# Fitting a minibinder to a loop and helix of YbaZ

The surface of the bacterial protein YbaZ covered here consists of a loop with a phenylalanine in it and the helix that follows, where hydrophobic side chains lie among arginines. A 74-residue minibinder lays its second and third helices across this patch.

Target: MSGNYERIYAAVRRIPEGRVATYGQVARLAGLPRHARQVGYALHALPDGSDVPWQRVVNAQGAVSPRSVPGFEDQQRVLLIREGVVFAPSGRIPLARYQWGRKVPAPEAGPPPTAPGKNRVSRGAGRR

Starting binder: EEELEKLLKEFKELEEKAKKSKNPKGSRKDEIKDLYKRFLKSLDKSEDREEKRKYADILVEILAIYKKYKKKEQ

Here is the predicted structure of the unmutated complex.
Amino acid sequence: MSGNYERIYAAVRRIPEGRVATYGQVARLAGLPRHARQVGYALHALPDGSDVPWQRVVNAQGAVSPRSVPGFEDQQRVLLIREGVVFAPSGRIPLARYQWGRKVPAPEAGPPPTAPGKNRVSRGAGRR
Amino acid sequence: EEELEKLLKEFKELEEKAKKSKNPKGSRKDEIKDLYKRFLKSLDKSEDREEKRKYADILVEILAIYKKYKKKEQ
Repeated sequence: MSGNYERIYAAVRRIPEGRVATYGQVARLAGLPRHARQVGYALHALPDGSDVPWQRVVNAQGAVSPRSVPGFEDQQRVLLIREGVVFAPSGRIPLARYQWGRKVPAPEAGPPPTAPGKNRVSRGAGRR
Repeated sequence: EEELEKLLKEFKELEEKAKKSKNPKGSRKDEIKDLYKRFLKSLDKSEDREEKRKYADILVEILAIYKKYKKKEQ
């Protein structure tokens, strides 16, 4: 077993319940910057019954993996809902609210701009 | 409410069968998968955050029961 996998698992265990981290964030925490794909491989290699909270790792868009035991769909989403995570109507997790270690905006700024700029921004204007 | 109460009865029955069974049958595995799907549909229909969390707790328990049956087959 690669020592990198053990460092990845240790990093994932630090994610608090009810929070998430991206694959890239876990890679950096494990001392493996630029190895986000290896985080995915390590989590996929986890045995059944592992206590590593793999459900707390999401992609950079706040999306969960479609990975499931056959017949038991949406396992990651279910686990996160149990932890108190509220999914946006898009099916994604609002990372501004749930990403662990994300810097909270320091200024007491007003609400973020909701106007669609050059692209469609659903986070502030999406359905609840 | 009525649907949640009905599902909880079925979950309790599944738990009791799992405790009594030493040699799980394939039909019980199908029963477990069916119950999971029904609770998941109820979770998706709910607009109440606390109700969703209750469904999620149960879904995790149903999966745990299934994993015990799968291990006994190995």

Every structure and binding effect described here comes from computation, and none is a measurement. Each mutant is made from, and compared with, the best design so far, called the working design. Substitutions are always in the binder.

## The rim and the second helix

The first mutant, I32L with R49P and I58V, is predicted to leave the complex about as stable as before. L32 only grazes the target's F72, against which isoleucine rested. P49 keeps arginine's contact with the target's V86 without bringing a positive charge near its R97, and position 58 has no lasting contact either way. The working design stays.

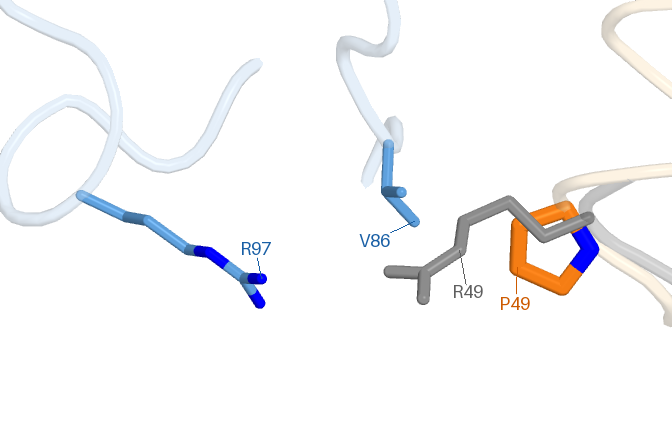
R49P beside the target's V86 and R97, with the old side chain gray, the new one orange and target residues blue. Dashes in these pictures mark polar contacts in a single prediction; the discussion ignores those that don't recur across predictions.

Y36M with L40Y is predicted to destabilize the complex greatly. Y36 lies against the target's F72 and hydrogen-bonds to its E73 backbone, and methionine does neither. The bulkier Y40 moves from the target's E73 to D74 and V78, and the binder shifts, with I32 and K33 also leaving F72. Losing hold of that ring may explain the result.

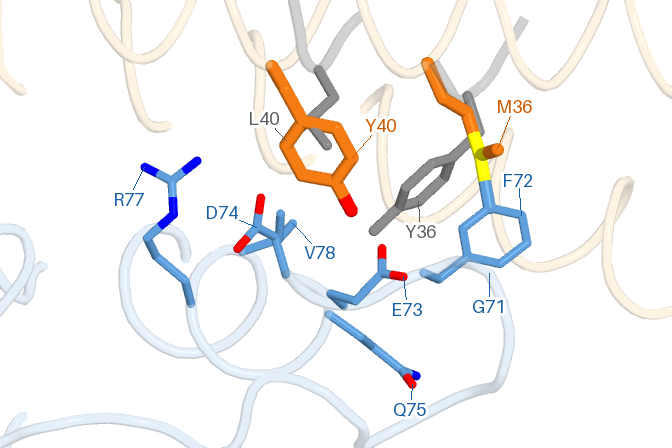
L40Y and Y36M near the target's F72, E73, D74 and V78.

For L43A with K67R, the prediction is a large destabilization. Alanine is too short to keep leucine's contact with the target's I81, and R67 only brushes the target around D48 and Q75. Y36 also loses its hydrogen bond. Uncovering the hydrophobic I81 is a plausible cost.

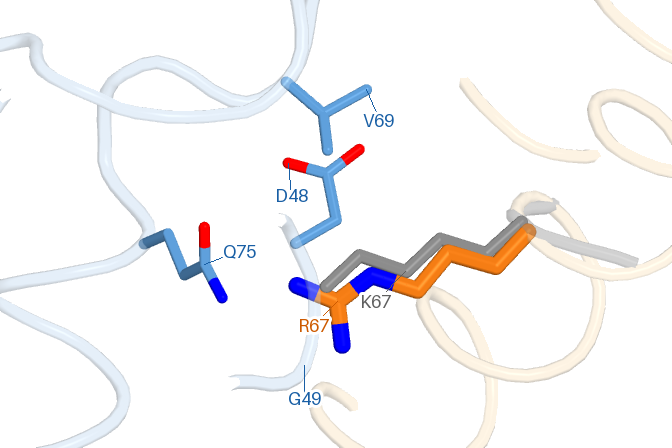
K67R near the target's D48, V69 and Q75, with the old binder laid onto the new pose.

Combining L40E and V60R is predicted to destabilize the complex severely. No reliable binding arrangement emerges, so the new contacts are unknown. The original L40 sits against the target's E73 and V60 against its R82, so each substitution could bring like charges together.

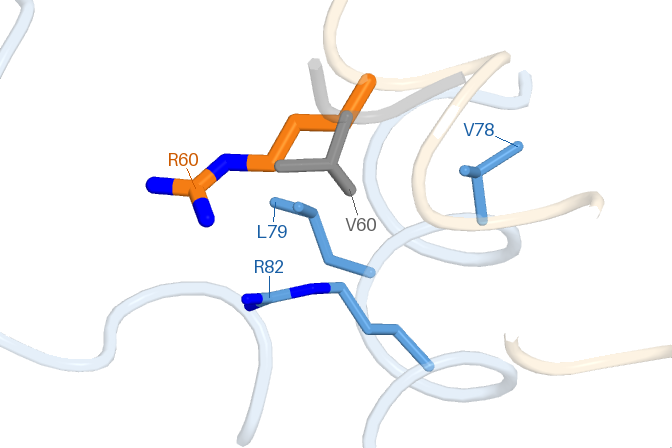
V60R with the target's V78, L79 and R82.

L43N and I62V together bring a large predicted destabilization. The polar asparagine merely skims the target's R77 and I81, and V62 gives up isoleucine's faint contact with the target's F72. As with alanine, the likely problem is poor hydrophobic cover for I81.

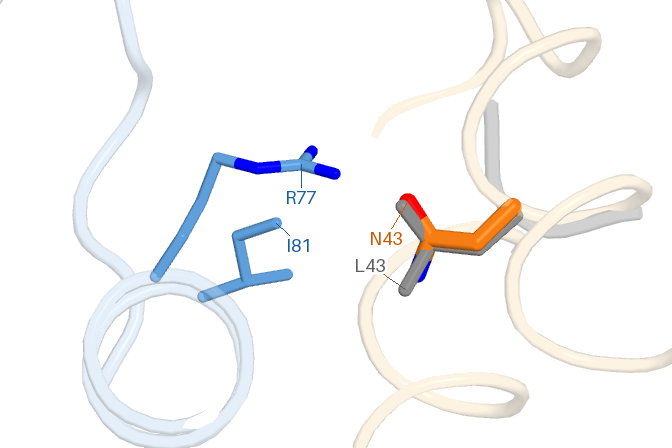
L43N beside the target's R77 and I81.

## Around the target's F72

L59F with Y66L is predicted to destabilize the complex sharply, and the binder's placement becomes too uncertain to read contacts from. In the working design, L59 meets the target's V78 and Y66 its F72. A rigid ring might crowd the first site, or leucine might be a poor substitute for the aromatic partner at the second.

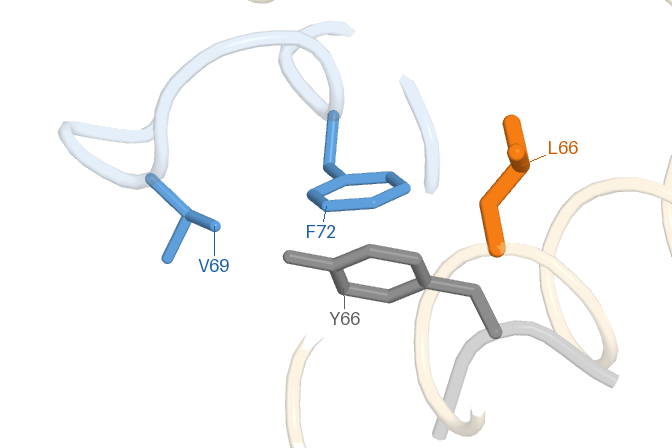
Y66L near the target's V69 and F72.

Predicted stability hardly moves with E2P and K33L, and neither is kept. Position 2 lies away from the interface, while L33 rests on the target's G71 and F72 just as lysine does. This suggests that the contact uses lysine's hydrocarbon stem more than its charge.

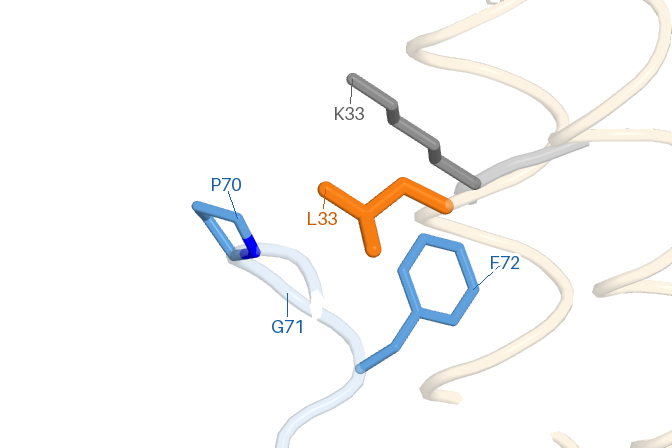
K33L beside the target's P70, G71 and F72.

The mutant carrying K33R and Y36F is predicted to destabilize the complex. Both new side chains still meet the target's F72, but phenylalanine has no hydroxyl, and the hydrogen bond to the target's E73 backbone disappears. That is a likely contributor, although R33 could share the blame, and the binder's I32 also loses contact.

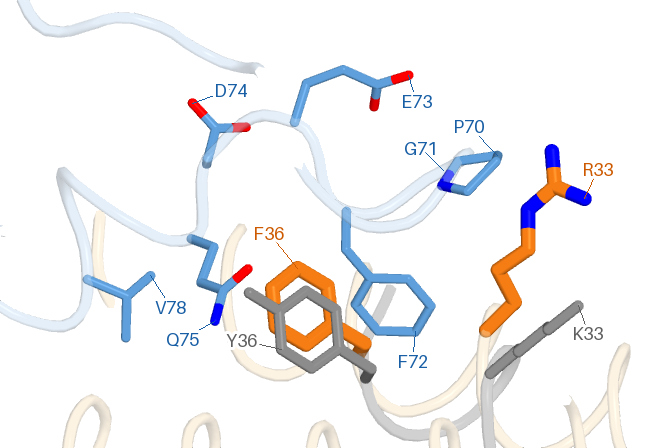
Y36F and K33R along the target's loop from P70 to D74.

## Along the target's helix

L40K, K52M and D57I make little difference to predicted stability and are not carried forward. K40 trades leucine's contact with the target's E73 for D74 and V78, forming a salt bridge with D74 but also approaching the positive R77. Those effects may cancel. M52 sits more firmly on the target's I81 than lysine did, and I57 keeps aspartate's contact with its R82.

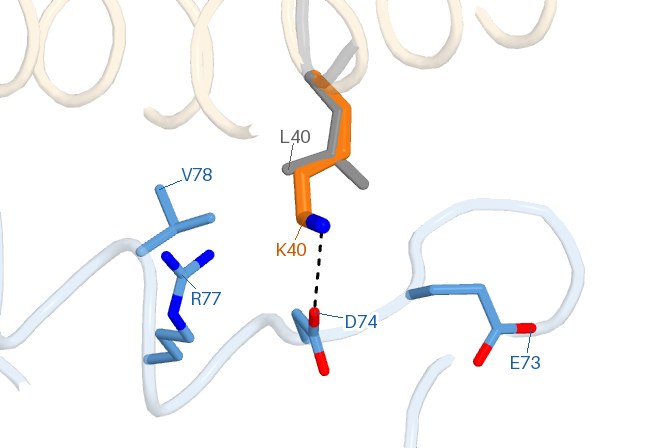
L40K among the target's E73, D74, R77 and V78.

L43M with L59M is predicted to stabilize the complex, and this mutant becomes the working design. The partners are unchanged: position 43 lies on the target's I81 and position 59 on its V78. Methionine is hydrophobic like leucine but longer and unbranched, so it may mould better to this face of the helix. Either substitution, or both, could supply the gain.

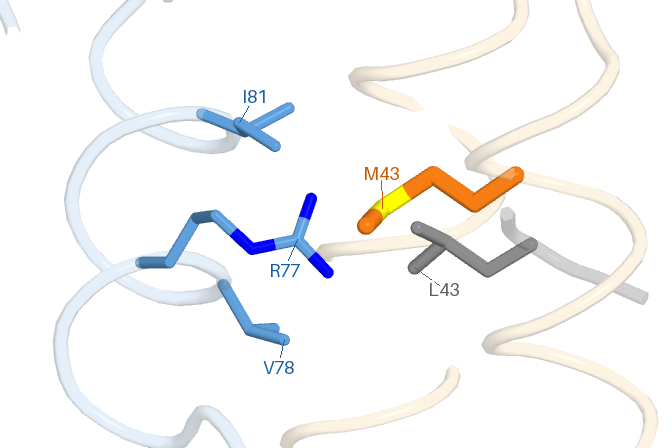
L43M beside the target's R77, V78 and I81.

Y36K with V60I is predicted to destabilize the complex heavily. K36 exchanges tyrosine's ring contact and hydrogen bond for a salt bridge with the target's D74, while I60 moves from the target's R82 to V78 and L79. The binder shifts, its K67 pairing with the target's D48 as I32 and K33 leave F72. The new salt bridges apparently cannot make up for the original fit.

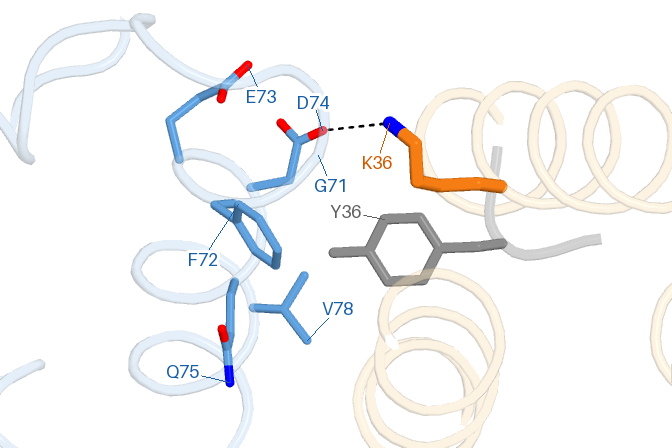
Y36K near the target's F72, E73 and D74.

## Where the loop meets the helix

A mutant with D57E, L63H and K67M is predicted to stabilize the complex, and it takes over as the working design. E57 stays against the target's R82, H63 keeps leucine's contacts with F72 and Q75, and M67 reaches the target's D48, where lysine had no lasting contact. Histidine offers a ring with polar edges, which may suit a site that is partly aromatic and partly amide.

Nearby, the binder's K33 gains a hydrogen bond to the target's P70 backbone, Y36 switches its hydrogen bond to Q75, and I32 leaves F72. No single substitution can be credited.

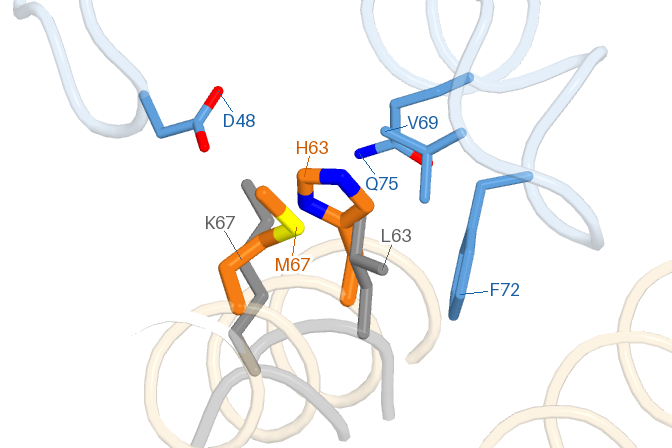
L63H and K67M near the target's D48, V69, F72 and Q75.

## The periphery and the loop contacts

With E16K and R49P, the complex is predicted to be about as stable as before, so the working design stands. Position 16, on the first helix, has no persistent target contact. Proline again removes the positive charge near the target's R97, but it now only grazes V86, which arginine leaned on.

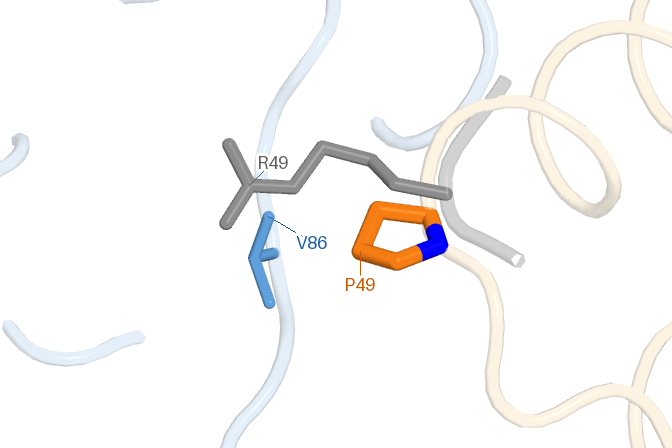
R49P beside the target's V86.

Pairing S21E with R49P is predicted to stabilize the complex, and both enter the working design. P49 behaves as in the previous mutant, and loop position 21 makes no lasting target contact as serine or glutamate. The binder's M67 and K70 even lose their contacts with the target's D48. Since the other R49P mutants are neutral, S21E may matter, but the contacts do not explain the gain.

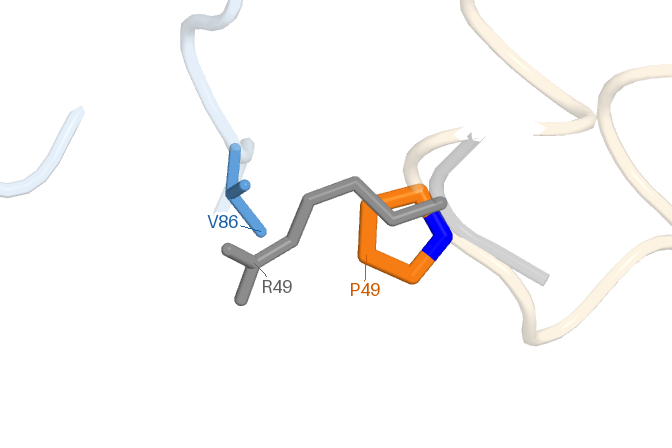
R49P with the target's V86.

R28S with D34A is predicted to destabilize the complex. Neither position holds on to the target before or after, although the binder's L40 slips off the target's D74. The cause is unclear and may lie within the binder's second helix.

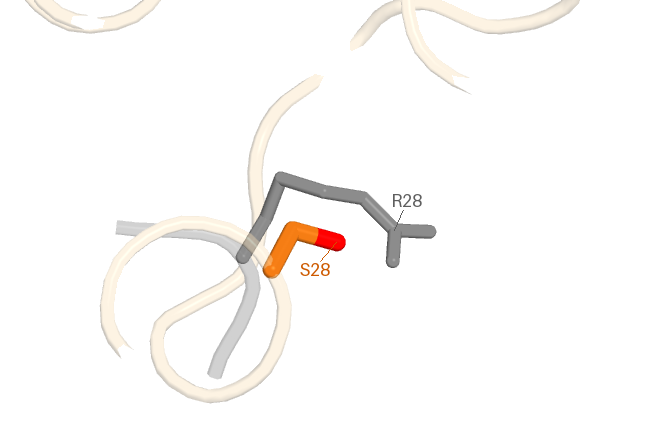
R28S, with no target residue close enough to be drawn.

Y36F, L40I and Y66I together are predicted to destabilize the complex substantially. F36 and I66 still touch the target's F72 and I40 its D74, but the hydrogen bond from position 36 to the target's Q75 is gone. Losing that bond and the ring at 66 may outweigh the restored contacts of M67 and K70 with the target's D48.

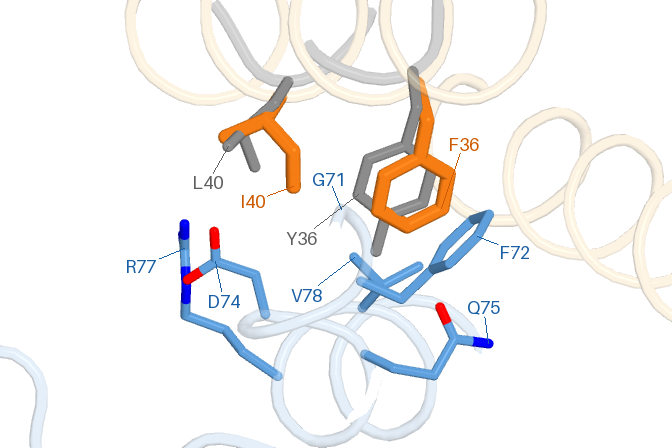
Y36F and L40I near the target's F72, D74 and Q75.

## What YbaZ wants from a binder

The best design carries S21E, L43M, R49P, D57E, L59M, L63H and K67M. It is predicted to form a far more stable complex than the starting binder, with a confidently modelled interface.

Final binder: EEELEKLLKEFKELEEKAKKEKNPKGSRKDEIKDLYKRFLKSMDKSEDPEEKRKYAEIMVEIHAIYMKYKKKEQ

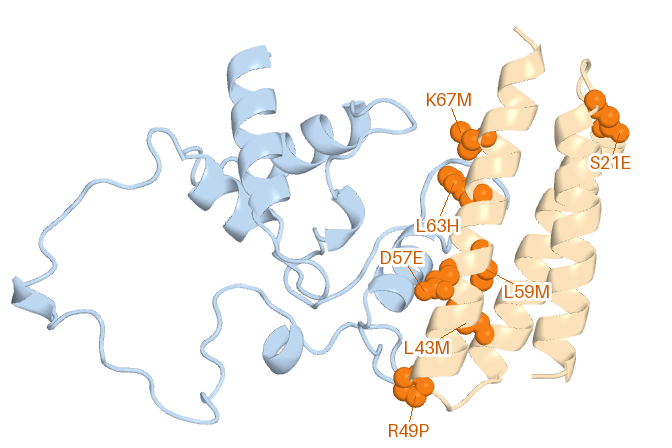
The final complex, with the target pale blue, the binder pale orange and side chains that differ from the start as orange spheres.

The predictions favor surrounding the target's F72 with the binder's K33, Y36, H63 and Y66. Tyrosine at 36 offers both a ring and a hydrogen bond. Every mutant that replaces Y36 or Y66 fares worse, though none changes either residue alone.

Along the target's helix, the predictions favor flexible hydrophobic side chains, with M43 on I81 and M59 on V78, and the compact A56 and V60 beside R82. Acidic residues complement the target's arginines: D44 forms a salt bridge with R77, and E57 rests against R82. L40 lies on the target's D74, where lysine also appears tolerable.

The predictions argue against short side chains at 43, and more tentatively against a ring at 59 or larger residues at 60. They also discourage giving up the fit around F72 in exchange for salt bridges at the edge of the interface.